Designing a minibinder against a GST N-terminal domain-containing protein

The target, a GST N-terminal domain-containing protein: MSDTTSRPIVYFKNNCPFCLKVKLFLLEAGMMDDVEIREFEPGSKQEKEIRAELDTRLEKVSFPSAQLEPGRYIAESDDIIAFLAARSGREPASMPVLNNYVEGALKPMLKLWKENLELKAAAA

The starting binder, 66 residues long: GSELSEDELKAIQALEVLARLKAKKKRGIKFSRRQVRKAFEDRFKSKGLELSDDEFQMLYYLFNEN

The predicted pose of the binder on its target:
């Protein structure tokens, strides 16, 4: 049997809205036990350890990121969700809690952030 | 207005690159994540600015927004 015993590993930075998107997918999909989660507080010793591991594997370390299988690493929350969804048969588009977060909190926050950039540029 | 804060200069550069990339995307040009990051990083570096991972991630999300 070529079935691996290792689970995908997901690396989270606490207080990161894109990390929260992946967490909400995992929770709503019932996949919390299907992955190993390595999460850190910004500034902690654990952050240093996780960055050291990822620095040899990713061109540029960012969060969330994931080890999909030994030696295969990706970053970008939507790519991680797409990989996990494909393996589980879950449809992210049909997940009301995840979609409510994305449409009701994440996208509005990004829109306000972009408007803040526009105001700063106009003030120059 | 001849004295720009770091935040104001960053905002101008970020918006200019974002607009340029989105216009090309609308014309059907495809960019990898690496190519998008390089476009922002090169522009920021040319102006003596740093691009944080969080800033890039937000800009990348805005770039991919329809």
């Amino acid at each position: 049997m070529s079935d691996t015993t290792s689970r995908p590993i997901v690396y989270f930075k606490n207080n990161c809205p894109f990390c929260l998107k992946v967490k909400l997918f995992l929770l709503e999909a019932g996949m919390m036990d299907d992955v190993e989660i390595r999460e850190f507080e910004p500034g902690s010793k654990q952050e240093k350890e996780i960055r050291a591991e990822l620095d040899t594997r990713l061109e540029k370390v960012s969060f969330p990121s994931a080890q999909l299988e030994p030696g295969r690493y990706i970053a970008e929350s939507d790519d991680i969700i797409a990989f996990l969804a494909a393996r589980s048969g879950r449809e992210p588009a049909s997940m009301p809690v995840l979609n409510n977060y994305v449409e009701g909190a994440l996208k509005p926050m990004l829109k306000l952030w972009k408007e803040n950039l526009e105001l700063k540029a106009a003030a120059a | 207005g001849s004295e720009l804060s770091e935040d104001e200069l960053k905002a101008i550069q970020a918006l200019e690159v974002l607009a340029r990339l989105k216009a090309k995307k609308k014309r059907g040009i495809k960019f990898s994540r690496r190519q998008v990051r390089k476009a922002f990083e090169d522009r920021f570096k040319s102006k003596g600015l740093e691009l944080s991972d969080d800033e890039f991630q937000m800009l990348y999300y805005l770039f991919n927004e329809n």

The site has two main parts. One is a helical stretch near the target's C-terminus, where L110, W113, L117 and A121 offer nonpolar surface to binder helices 1 and 3. The other is more polar, with target K13, R51, E59, K60 and E76, along with the aromatic F18, meeting binder helices 2 and 3.

All structures and outcomes here come from computation, and none from experiment. Each mutant is made from the best design so far, called the working design.

Mutant 1. Binder L15 rests against target L117 and E118, and binder R37 against target K60. What do L15E and R37Q do to binding? Prediction: They weaken it and are dropped. The mutant has no reliable pose to inspect. Placing a glutamate beside a leucine and another glutamate is a plausible cost, though R37Q may contribute.

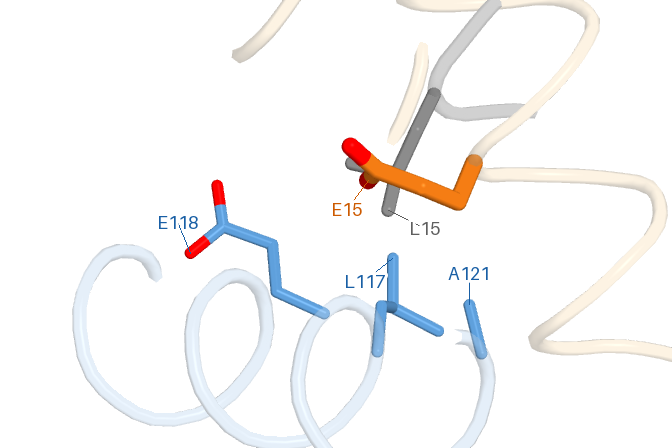
L15E beside target L117, E118 and A121, with the old side chain gray, the new one orange and target residues blue. The close-ups each come from a single predicted structure, whose polar contacts are dashed; only those that persist from model to model count as bonds in the text.

Mutant 2. Binder G1 makes no lasting contact, while A11 in helix 1 nestles among target L117, K120 and A121. Do G1N and A11Y compromise binding? Prediction: Yes, severely, so the working design stays. No bound arrangement is modelled with confidence. A likely explanation is that a tyrosine ring cannot fit where alanine's methyl group sits.

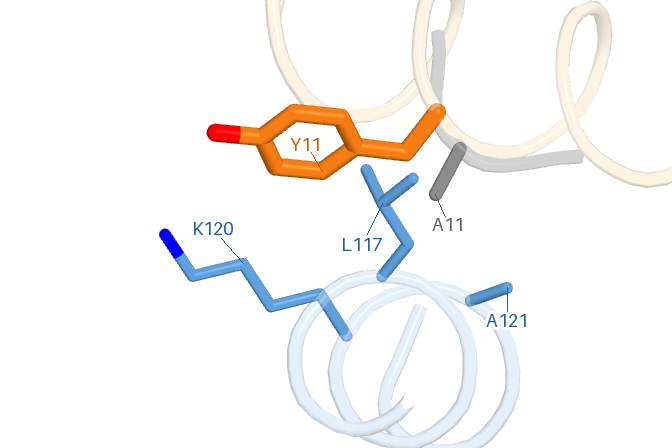
A11Y with target L117, K120 and A121.

Mutant 3. Binder G1 is free of steady contacts, and E55 in helix 3 only grazes target W113. Do G1S and E55G leave binding intact? Prediction: No, they greatly impair it, and neither is kept. The pose is uncertain, and the old contacts do not explain the loss. Glycine favors a flexible backbone, so it may destabilize helix 3.

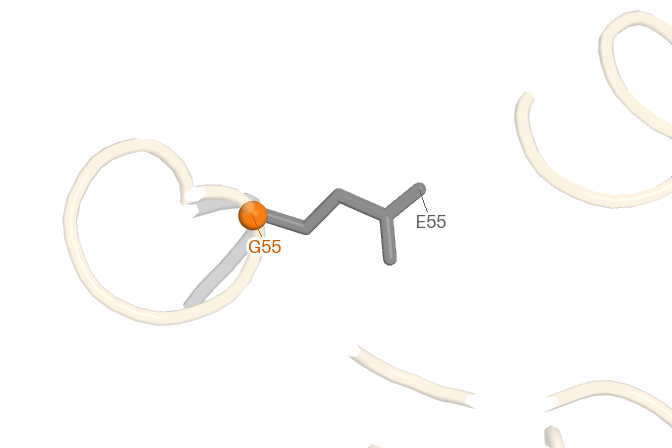
E55G, with no target residue near enough to draw.

Mutant 4. Binder L4, in the opening loop, touches target A124, while L51, in the loop before helix 3, has no steady target partner. Is the mutant with L4P and L51I an improvement or a regression? Prediction: A large improvement, and it becomes the working design. P4 still touches target A124, I51 stays out of contact, and binder E8 gains a contact with target A123. Proline and the branched isoleucine both restrict backbone motion, so either might help position the neighboring helix.

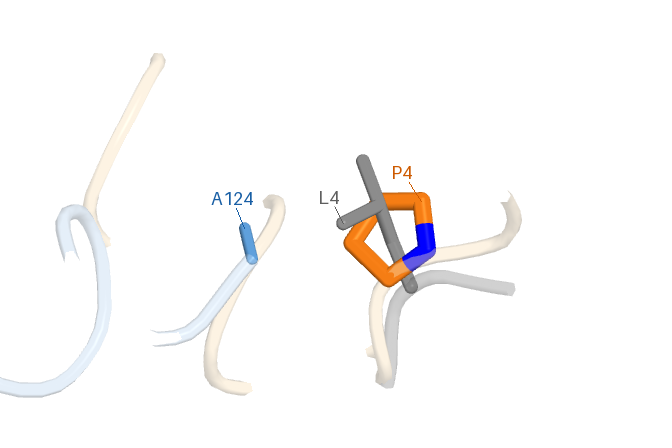
L4P with target A124.

Mutant 5. Binder E3 lies in a loop off the interface. D53 in helix 3 now rests on target S62 and hydrogen-bonds to the backbone of target F63. Do E3M and D53E leave binding better or worse? Prediction: Better, and both are carried forward. M3 makes no steady contact. E53 forms salt bridges with target K13 and R51, and it touches target S62 and hydrogen-bonds to its backbone. Glutamate's extra carbon probably helps its charge reach both positive partners, although E3M is not tested separately.

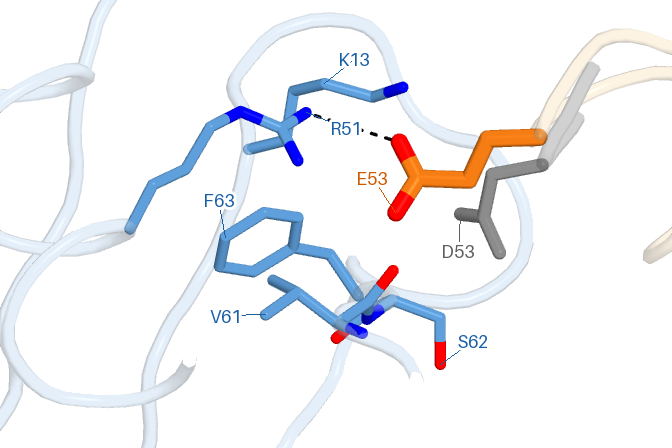
D53E with target K13, R51, V61, S62 and F63.

Mutant 6. Binder E8 in helix 1 lies against target K120, A123 and A124. Binder Q57 in helix 3 touches target F18 and hydrogen-bonds to the backbone of target F63. What do E8T and Q57W do to binding? Prediction: They weaken it sharply and are discarded. W57 contacts target F18, S62 and E76, but T8 keeps only A124, and binder P4, A11 and I12 also lose contacts. Helix 1 seems to loosen, whether from the shorter threonine or from the bulky tryptophan changing how the binder sits.

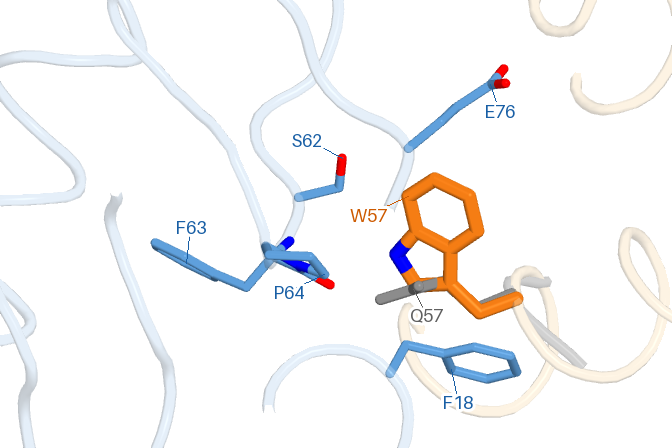
Q57W with target F18, S62, F63, P64 and E76.

Mutant 7. Binder E8 meets the target's C-terminal end, and binder E53 pairs with target K13 and R51. Do E8Y and E53K leave binding intact? Prediction: No, they badly impair it, and the working design stands. No dependable pose emerges. Lysine at 53 would face two positive residues, making repulsion a reasonable inference, while the tyrosine's share is unknown.

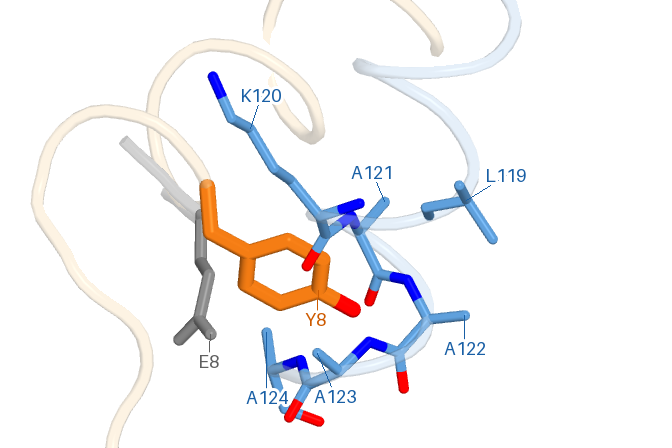
E8Y, overlaid on the earlier design's pose, with target residues L119 through A124.

Mutant 8. Binder E53 holds those same salt bridges, and M58 in helix 3 presses against target L110 and W113. Is the mutant with E53D and M58R an improvement or a regression? Prediction: A large regression, so it is set aside. Its placement on the target is unresolved. Earlier designs accommodate aspartate at 53, which suggests that the larger cost is bringing arginine's charge onto a nonpolar patch.

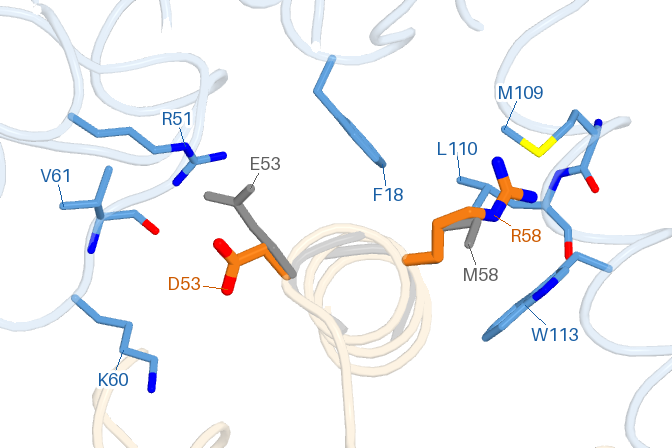
E53D and M58R, overlaid on the earlier design's pose, with target residues including F18, R51, L110 and W113.

Mutant 9. Binder E55 brushes target W113, and L62, further along helix 3, sits against target W113 and K114. Do E55G and L62V leave binding better or worse? Prediction: Much worse, and neither is retained. Both positions keep their partners, so the contacts offer no explanation. Glycine and valine each favor a helix less than the residue they replace, and a less stable helix 3 would also fit mutant 3.

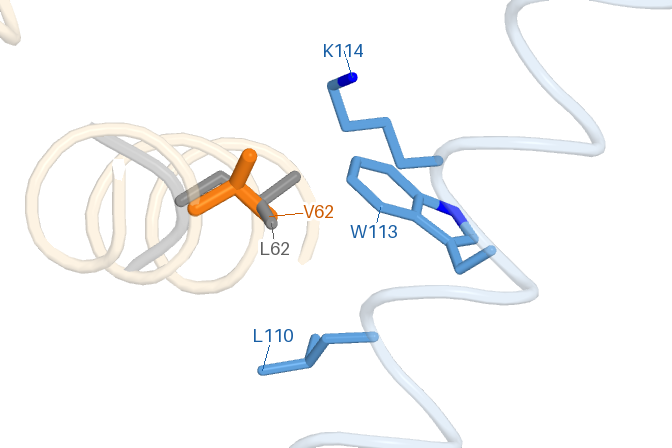
L62V with target L110, W113 and K114.

Mutant 10. Binder D7 in helix 1 touches target K120, and R34 in helix 2 lies against target E59 and forms a salt bridge with it. What do D7E and R34K do to binding? Prediction: Nothing notable; binding holds steady, and the working design is unchanged. E7 makes a salt bridge with target K120, while K34 keeps the bridge to target E59 but loses the packing. Preserving both charges may be why so little changes.

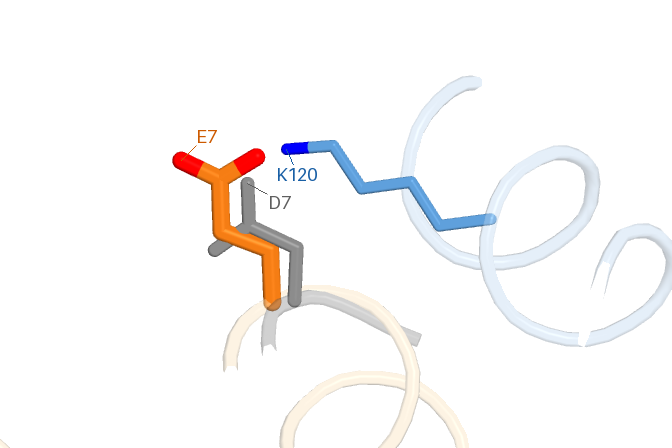
D7E with target K120.

Mutant 11. Binder E41 in helix 2 forms a salt bridge with target K60, and Y61 in helix 3 spans target F18, L106, K107 and L110. Do E41V and Y61Q compromise binding? Prediction: Yes, heavily, and both are dropped. Neither new residue holds a steady contact, the binder shifts, and its E53 loses the bridge to target R51 and the hydrogen bond to target S62. The aromatic ring, the charge pair or both probably help anchor the pose.

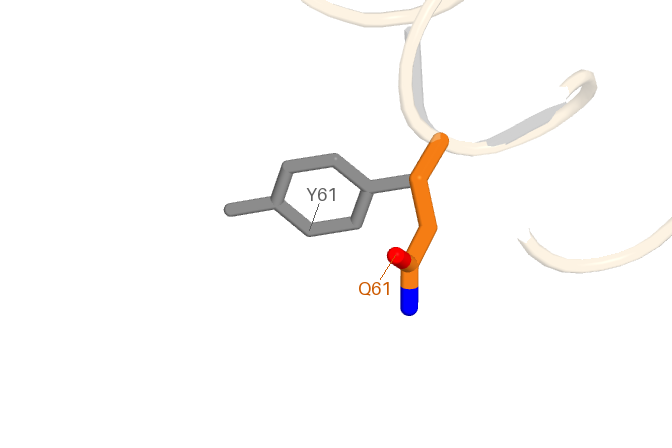
Y61Q, with the old binder overlaid on the new pose and no target residue near enough to draw.

Mutant 12. Binder K10 in helix 1 has no lasting target contact, while Q57 touches target F18 and hydrogen-bonds to the backbone of target F63. Do K10R and Q57A leave binding intact? Prediction: Yes, and they improve it, so both join the working design. R10 stays off the interface, and A57 keeps target F18 without the hydrogen bond. Binder E53 also loses target S62, and binder I12 loses target A124. These losses do not explain a gain, though alanine's strong preference for helices might.

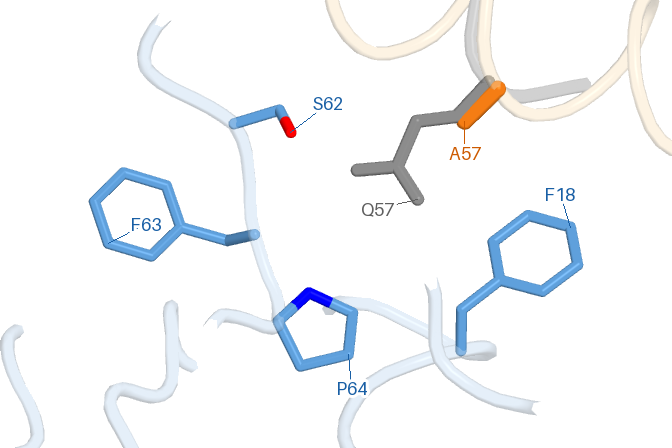
Q57A with target F18, S62, F63 and P64.

Mutant 13. Binder D7 now has a salt bridge with target K120, and R37 in helix 2 leans on target K60. Is the mutant with D7L and R37Y an improvement or a regression? Prediction: A regression, and it is not kept. L7 touches target K120 but cannot pair with its charge. Y37 adds a hydrogen bond to target K60, and binder R33 gains a salt bridge with target E76. Losing the charge at 7 may outweigh those gains.

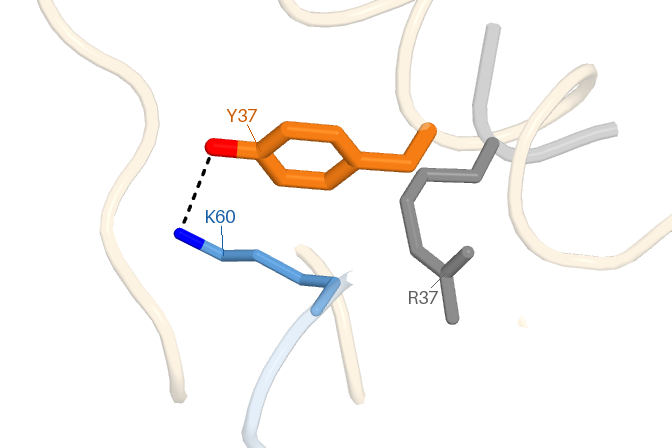
R37Y with target K60.

Mutant 14. Binder P4 touches target A124, and D54 in helix 3 forms a salt bridge with target K13. Do P4L and D54A leave binding better or worse? Prediction: Far worse, so the working design stays. L4 still reaches target A124, but A54 has no steady partner, and binder E8 and A11 lose target A123 and A121, respectively. The change at E8 mirrors mutant 4, suggesting that proline helps seat helix 1, and the missing salt bridge may add to the cost.

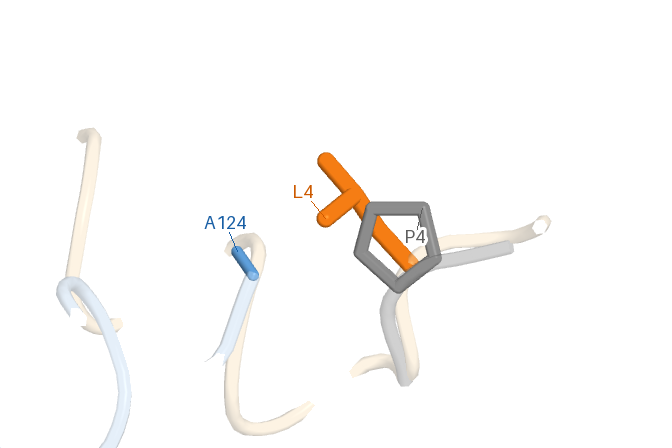
P4L with target A124.

Mutant 15. Binder R34 pairs with target E59, and binder A57 rests on target F18. What do R34E and A57E do to binding? Prediction: Binding stays about level, and the edits are not adopted. E34 remains against target E59 despite their like charges, and E57 still touches target F18. The salt bridge at 34 appears to matter little, unless the two edits offset each other.

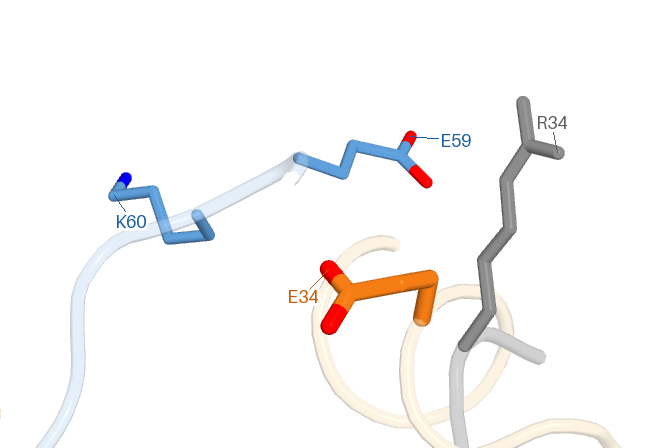
R34E with target E59 and K60.

Mutant 16. Binder E53 bridges to target K13 and R51, and its neighbor D54 also pairs with K13. Do E53F and D54W compromise binding? Prediction: Yes, severely, and both are discarded. The model gives no trustworthy pose. Two large, uncharged rings cannot replace the salt bridges and may also crowd this polar part of the site.

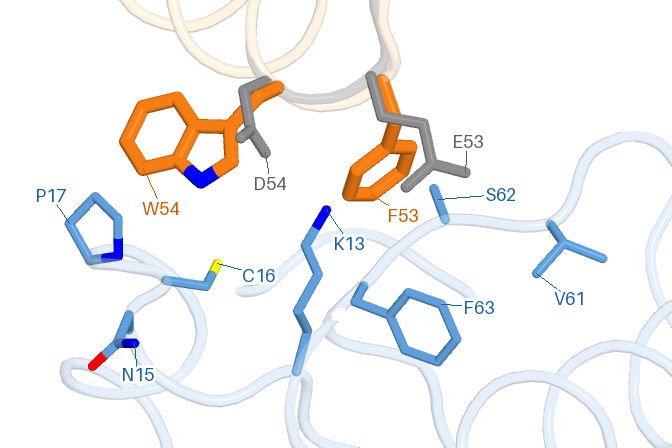
E53F and D54W, overlaid on the earlier design's pose, with target residues including K13, N15, S62 and F63.

Mutant 17. In helix 3, binder L59 and L62 both lie against target W113, and L62 also meets target K114. Do L59M and L62E leave binding intact? Prediction: No, they strongly impair it, and the working design stands. Both positions keep their partners, and E62 adds a salt bridge with target K114, although binder K22 now sits near that same positive charge. Since methionine is a mild substitution, the likelier cost is placing a carboxylate against the tryptophan.

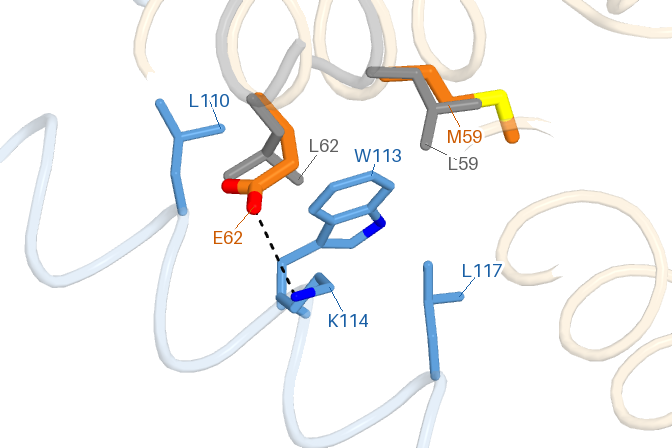
L62E and L59M with target L110, W113, K114 and L117.

The best design overall comes from mutant 12. It carries E3M, L4P, K10R, L51I, D53E and Q57A, has a confidently modelled interface, and is predicted to bind far better than the start.

Its sequence: GSMPSEDELRAIQALEVLARLKAKKKRGIKFSRRQVRKAFEDRFKSKGLEISEDEFAMLYYLFNEN

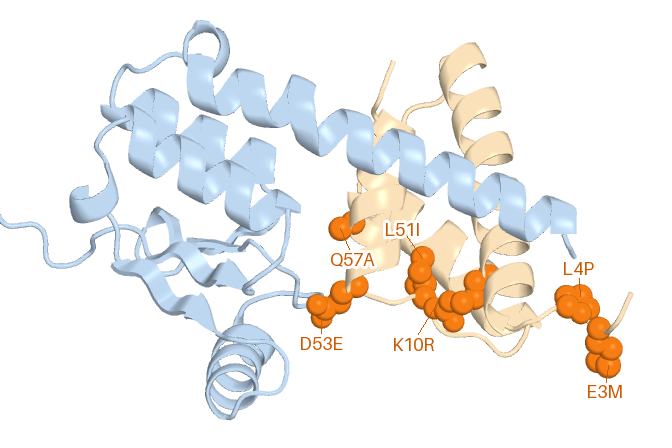
The final complex, with the target pale blue, the binder pale orange and side chains that differ from the start as orange spheres.

What does this target want from a binder? Every mutant pairs two edits, so lessons about single positions are inferences. The predictions favor a helix 3 that serves both parts of the site. Acidic E53 and D54 face the positive patch at target K13 and R51, while nonpolar or aromatic M58, L59, Y61 and L62 cover target F18, L110 and W113. Alanine suits binder position 57, and glutamate appears tolerated there.

Along the target's last helix, the predictions favor a small residue at binder position 11, leucine at 15, glutamate at 8 and an acid at 7 facing target K120. Proline at 4 and isoleucine at 51 are favored together in the binder's loops. In helix 2, position 34 seems to accept either charge, while E41 is best kept opposite target K60.

The changes the predictions disfavor are bulk at binder position 11, charged or smaller polar residues at 15, 58, 61 and 62, loss of the acids at 53 and 54, and glycine at 55 within helix 3.